# Reading a minibinder interface one substitution at a time

The target is a probable molybdenum cofactor guanylyltransferase from Eubacteriales: MYKKERYSAVILAGGKSSRMKTNKAMLNLHGKSLLQIIVDQLTPFFEEILLISNDPDYYRQFGLPIYGDLFANRGPLAGIHAGLEHISGKGAFFIACDMPFFSPLLAGELLAELGQYQVVVPQKGRFLQPLHAAYRKDCLPFIEQTLYSERAKIISFFDLVQVKYYDMNQHPEYNWDRIFFNVNTPEEYRSALLLKEQG

The starting design is an 89-residue helical minibinder: MSEEDEREIDRILDEMEEVLRRLIEREARKEASGESPAEVAQNKQRIYRKTIALIRAFREEGNPAILAGGLDVNDPEFMRLRERLIKLL

The two are predicted to dock like this:
Amino acid sequence: MYKKERYSAVILAGGKSSRMKTNKAMLNLHGKSLLQIIVDQLTPFFEEILLISNDPDYYRQFGLPIYGDLFANRGPLAGIHAGLEHISGKGAFFIACDMPFFSPLLAGELLAELGQYQVVVPQKGRFLQPLHAAYRKDCLPFIEQTLYSERAKIISFFDLVQVKYYDMNQHPEYNWDRIFFNVNTPEEYRSALLLKEQG
Amino acid sequence: MSEEDEREIDRILDEMEEVLRRLIEREARKEASGESPAEVAQNKQRIYRKTIALIRAFREEGNPAILAGGLDVNDPEFMRLRERLIKLL
Repeated sequence: MYKKERYSAVILAGGKSSRMKTNKAMLNLHGKSLLQIIVDQLTPFFEEILLISNDPDYYRQFGLPIYGDLFANRGPLAGIHAGLEHISGKGAFFIACDMPFFSPLLAGELLAELGQYQVVVPQKGRFLQPLHAAYRKDCLPFIEQTLYSERAKIISFFDLVQVKYYDMNQHPEYNWDRIFFNVNTPEEYRSALLLKEQG
Repeated sequence: MSEEDEREIDRILDEMEEVLRRLIEREARKEASGESPAEVAQNKQRIYRKTIALIRAFREEGNPAILAGGLDVNDPEFMRLRERLIKLL
């Protein structure tokens, strides 16, 4: 009964940020890189953690399997494709490396819905968080169809599959602004340094 | 996994849900007495209820990844149950 379904974690690590002079995943936040913060929070709960990057030399120290994508320069959807292609099980939690304050509790809630839905994505108003979301492996044919049509937005395939929009307005215990805070610019990095991990 | 291990997992999960229910009641009393600000007590209650829901989802689907982050309840009795559970998973 228990351990019937296996879900993985997939970290989407971009290459060099054009807005930052260094690799943003390796920026230091209170003694750990952004990527190390994410890995440390995933490790207790996921037997399989994959890293998606086309620049593997930056990430070798973490000892994770690293895969590139097959659709060069097609953005984050190509990363989701690569992650789903390489997981051993039926689905995964996906997280961008620039969200160091992501919620493992929310990840569990999203994964709990993968039995019924092919995509489980946080929503607040008109905003979606497809890089803090759960995807089933059987999305692959529809993601590929989208990538071959030269559409690279993650949401472009959502009309082809069963999607659960997880309404964050119904969950006020989550600090949306903190959880989905991205570190992409020097100002955002300074803001992240000022943010203390809150209980 | 043996039938004995599965029965022990079920017992641990039952005990975890009961501890969480007691913690919810305690936070409700702290709110009512003014010992805790209402926002803090209400958020803790929501987190405990979500943890119960994740335990139930895990019992239905059997995937430990569903419990990601949900077992970080700061309570000594709960932490002992968590330790026992992880050894069996």

The site spans three neighboring regions of the target. Its N-terminal loop, around Y2, meets the binder's helix 1. A surface carrying L105 and the acidic E109 and E173 faces helix 2, and a hydrophobic patch around F45 and F46 faces helix 3.

All structures and binding outcomes here are computed, and none has been measured. Each mutant is compared with the template, meaning the best design up to that point.

## 1. L67P

What does L67P do to the interaction with the target? It is predicted to loosen it severely. Binder L67, in helix 3, only grazes target F45, yet with proline there the binder has no reliable bound pose. Proline lacks the backbone NH needed for helical hydrogen bonding, so a distorted helix is the likely cause. The starting design remains the template.

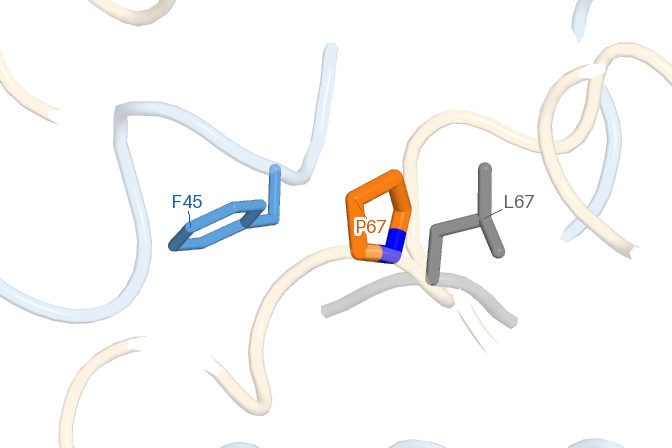
L67P beside target F45, with the old side chain in gray, the new one in orange and target residues in blue. Each close-up shows one of several predicted models, with close polar atoms joined by dashes; a bond that most other predictions lack is treated as absent in the text.

## 2. A68L

Does A68L strengthen binding? Yes, predicted binding is much stronger. Alanine at this helix 3 position touches target F45 and F46. Leucine keeps both contacts and extends to target L42 and P104, while binder K50 gains a contact with target L105. The larger nonpolar side chain probably fills hydrophobic space that a methyl group leaves empty. This mutant becomes the template.

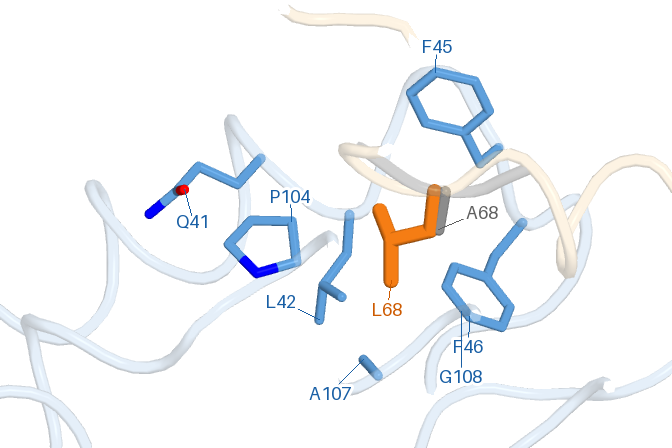
A68L among target residues including L42, F45, F46 and P104.

## 3. N43L

Say we put N43L into the binder: gain, loss or no real change? A large predicted loss. N43, in helix 2, rests against target E173. Leucine touches both E173 and the adjacent P172, but binder K50 loses its contact with target L105. A polar amide may be a better neighbor for the glutamate's charge than a hydrocarbon is. The template keeps N43.

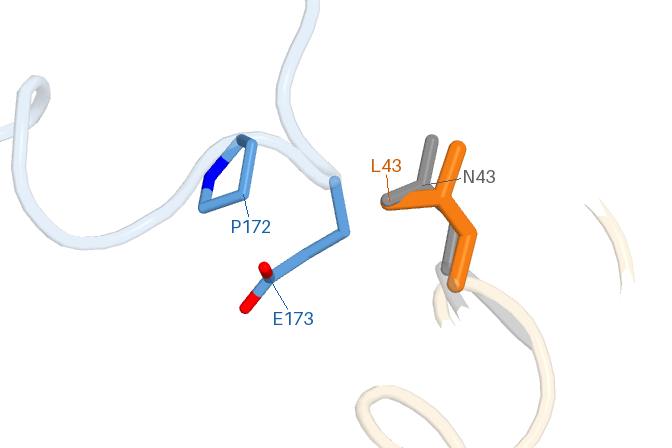
N43L next to target P172 and E173.

## 4. L13R

Might the L13R mutant bind more poorly? Yes, far poorer binding is expected. L13, in helix 1, makes only glancing contact with target Y2, and the arginine mutant cannot be placed on the target with confidence. So small a contact hardly explains the drop. Leucine may help hold the binder's helices together, a job ill suited to a charged residue. L13 stays.

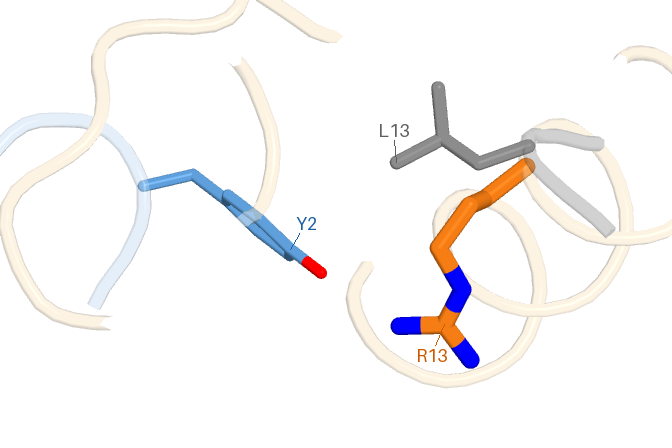
L13R overlaid on the template's pose, near target Y2.

## 5. D10Y

Does the D10Y mutant outperform the template? No, it is predicted to underperform badly. D10, in helix 1, lies against target Y2 and hydrogen-bonds to it. Tyrosine still touches Y2 but bonds to its backbone, and binder I9 loses contact with Y2. The bulky ring may crowd this corner of the interface, and it is not carried forward.

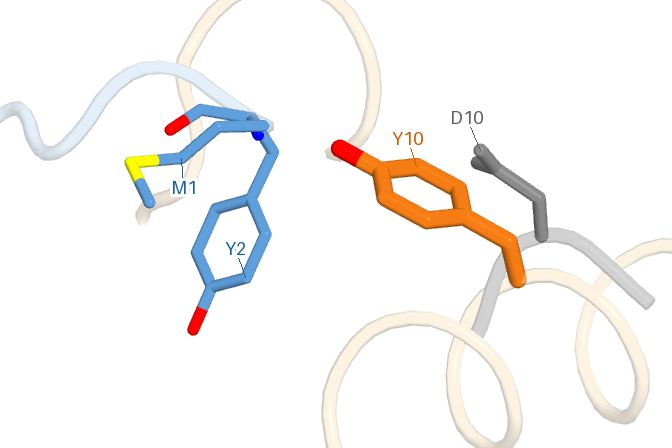
D10Y alongside target M1 and Y2.

## 6. A65V

How does A65V affect the interaction? The modelled interaction becomes much looser. A65, early in helix 3, sits against target F46. Valine adds target L111, but two other contacts disappear: binder L54 with target G108, and binder N63 with target R6. Its branched side chain may wedge the surfaces apart where the fit is already close. Alanine is retained.

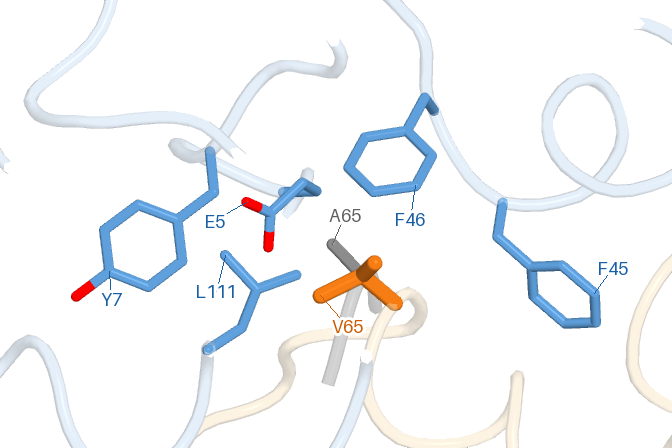
A65V surrounded by target E5, Y7, F45, F46 and L111.

## 7. K50A

Does K50A make binding stronger? No, computed binding is far weaker. From helix 2, K50 forms salt bridges with target E109 and E173, hydrogen-bonds to target Y166 and H171, and lies against target L105 and Y174. Alanine has neither the length nor the charge to maintain that network, which plausibly explains why no dependable pose emerges. The template is unchanged.

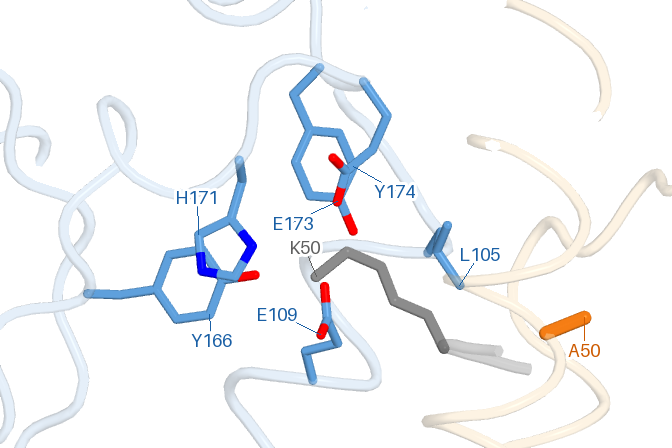
K50A superimposed on the template's pose, with target residues including E109, Y166, H171 and E173.

## 8. K50V

Suppose the substitution is K50V: does binding gain, lose or hold? The prediction is a heavy loss, again without a trustworthy pose. Valine offers more nonpolar surface than alanine, but it cannot replace lysine's salt bridges to target E109 and E173. A little extra hydrocarbon appears to be no compensation at this helix 2 position, so lysine stays.

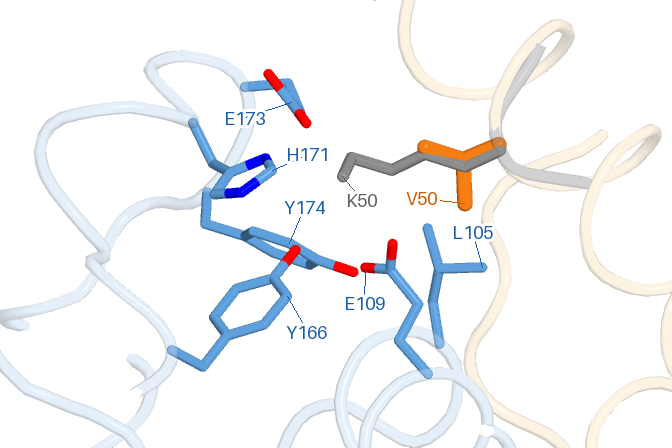
K50V laid onto the template's pose, near target L105, E109 and E173.

## 9. R59E

Should we expect poorer binding from R59E? Yes, predicted binding is much poorer. R59, near the end of helix 2, just brushes target Y2, and with glutamate the binder's placement becomes uncertain. The contacts do not explain this result, though reversing the charge could upset electrostatics within the binder or across the interface. The substitution is dropped.

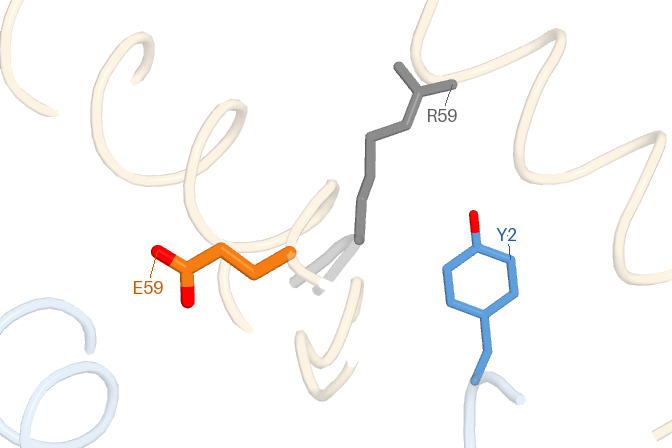
R59E overlaid on the template's pose, beside target Y2.

## 10. T51V

Does T51V beat the template at binding? Yes, by a wide margin in the predictions. Threonine and valine both make only marginal contact with target L105 from helix 2, so the contacts offer no explanation. The two have similar shapes, and exchanging a hydroxyl for a methyl may suit nonpolar surroundings. The template now carries A68L and T51V.

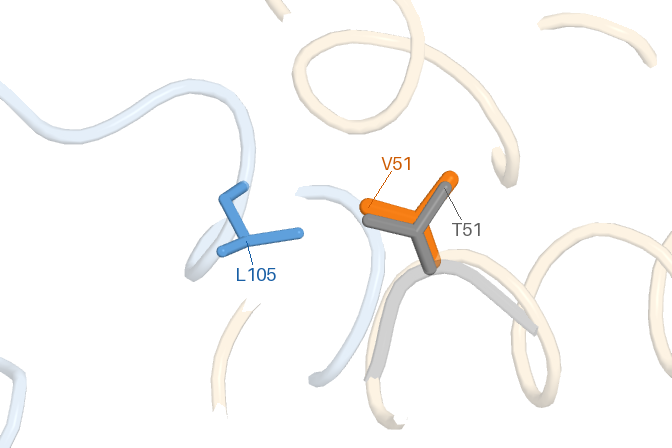
T51V close to target L105.

## 11. R46V

What happens to the interaction with R46V? It is expected to loosen sharply. R46, in helix 2, lies against target P172 and E173, whereas the valine mutant yields no convincing bound arrangement. Valine may be too short to reach that target loop, and it also removes a positive charge near an acidic surface. The template keeps arginine.

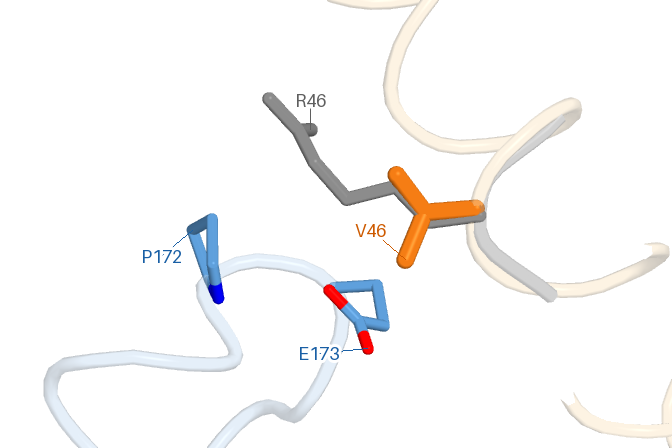
R46V placed on the template's pose, by target P172 and E173.

## 12. K50Y

Is binding strengthened by K50Y? No, it is predicted to weaken greatly. In the current template, K50 still links helix 2 to target E109, E173, Y166 and H171, while tyrosine gives no reliable pose. Tyrosine is long and can hydrogen-bond, but it is rigid and uncharged. Together with alanine and valine, it suggests that this position needs a positive charge on a slender, flexible arm. K50 remains.

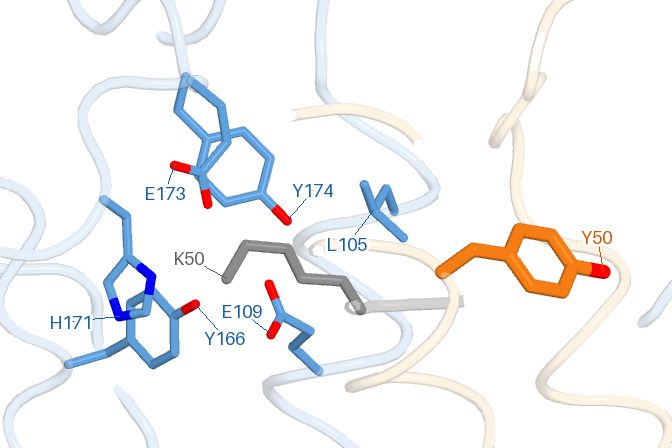
K50Y superimposed on the template's pose, amid target residues including E109, Y166, H171 and E173.

## 13. G70I

Say we introduce G70I: gain, loss or little difference? A predicted gain. Glycine at this helix 3 position has no consistent target contact, whereas isoleucine reaches target F45. Binder D72 also picks up target P104 and binder L89 picks up F45, although binder L13 loses target Y2. Fuller coverage of the aromatic patch probably helps, and replacing glycine may steady the helix. G70I joins the template.

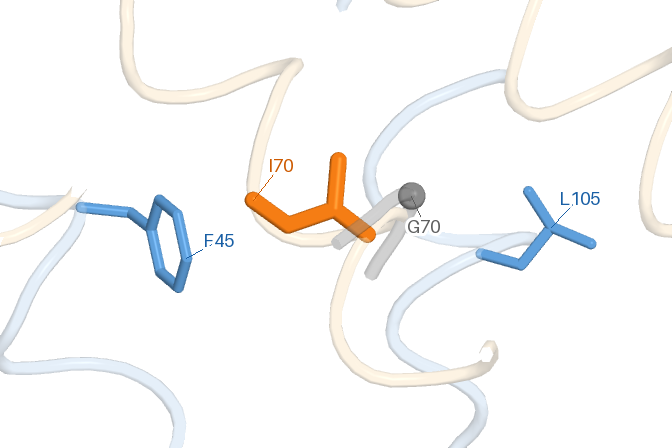
G70I with target F45 and L105.

## 14. L71Y

Could L71Y leave the binder worse off? Yes, poorer binding is expected. L71, in helix 3, nestles against target Q41, F45 and P104. Tyrosine keeps the last two but loses Q41, and binder L68 loses target A107. The long, flat ring seems to fit this surface less well than leucine, which stays in the template.

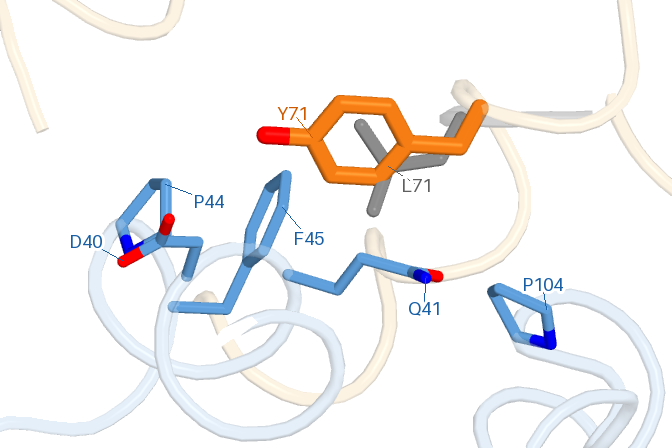
L71Y facing target D40, Q41, P44, F45 and P104.

## 15. D10T

Does the D10T mutant bind better than the template? No, they are predicted to perform alike. In helix 1, threonine preserves aspartate's hydrogen bond to target Y2 but not its packing, and binder E6 gains a hydrogen bond to the backbone of target M1. Read alongside D10Y, this suggests that a small polar side chain matters more than a negative charge. The template keeps D10.

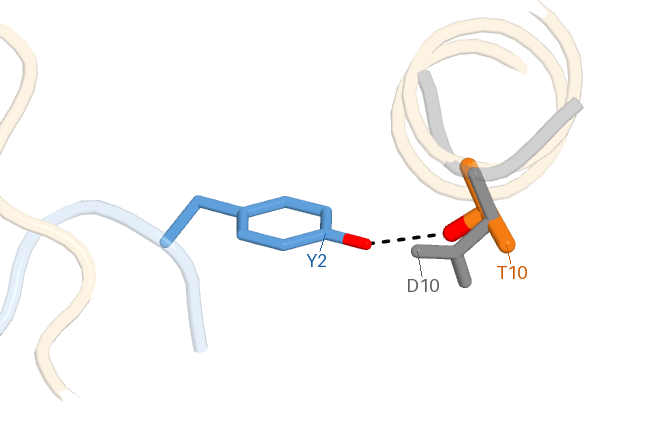
D10T next to target Y2.

## 16. R46W

What effect does R46W have on the interaction? It loosens the predicted interaction. Arginine touches target P172 and E173 from helix 2, while tryptophan touches only E173. Elsewhere, binder L68 trades target A107 for target L42. Tryptophan's size may preserve some contact that valine cannot, but neither offers arginine's flexible reach or charge. R46 is retained.

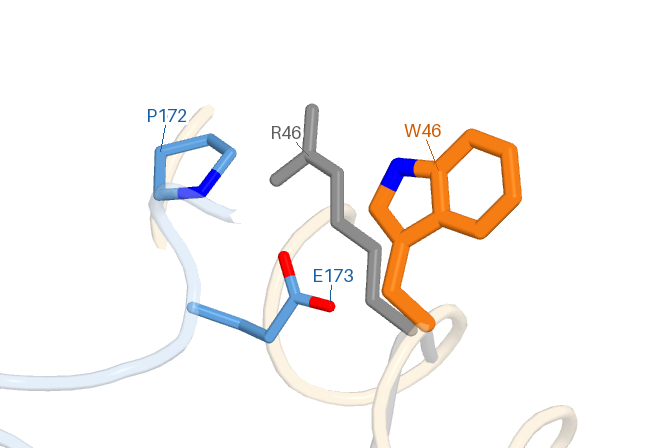
R46W beside target P172 and E173.

## The resulting design

The best design carries A68L, T51V and G70I. Its interface is modelled with confidence, and it is predicted to bind far better than the starting design.

Its sequence is: MSEEDEREIDRILDEMEEVLRRLIEREARKEASGESPAEVAQNKQRIYRKVIALIRAFREEGNPAILLGILDVNDPEFMRLRERLIKLL

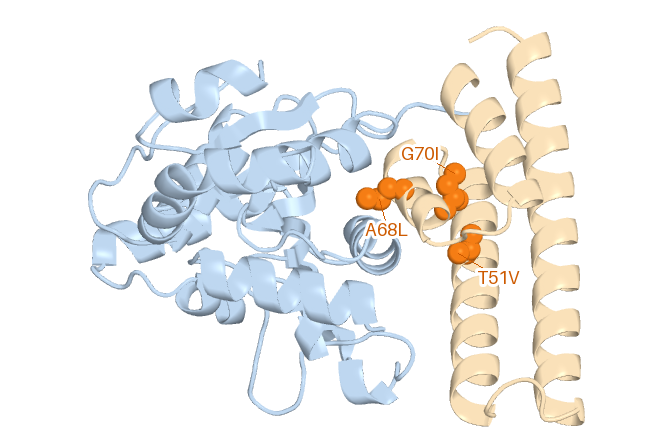
The whole final complex, with the target in pale blue, the binder in pale orange and the side chains from A68L, T51V and G70I as orange spheres.

## What this target wants from a binder

Over the hydrophobic patch formed by target F45, F46 and P104, the predictions favor aliphatic side chains sized to each position of helix 3. That means leucine at binder positions 68 and 71, isoleucine at 70 and a small alanine at 65. Added bulk is not a general recipe, since valine at 65 and tyrosine at 71 both lower predicted binding. Proline at 67 is also best avoided.

Against target E109 and E173, the predictions favor lysine at binder position 50, where it bridges both acids. Alanine, valine and tyrosine are all poor replacements. Nearby in helix 2, polar N43 is preferred to leucine, long and charged R46 to valine or tryptophan, and nonpolar V51 to threonine.

Around target Y2, the predictions favor a compact hydrogen-bonding residue at binder position 10, with aspartate or threonine preferred to tyrosine. They also favor keeping binder L13 and R59 despite their sparse target contacts, so avoid introducing arginine at 13 or reversing the charge at 59.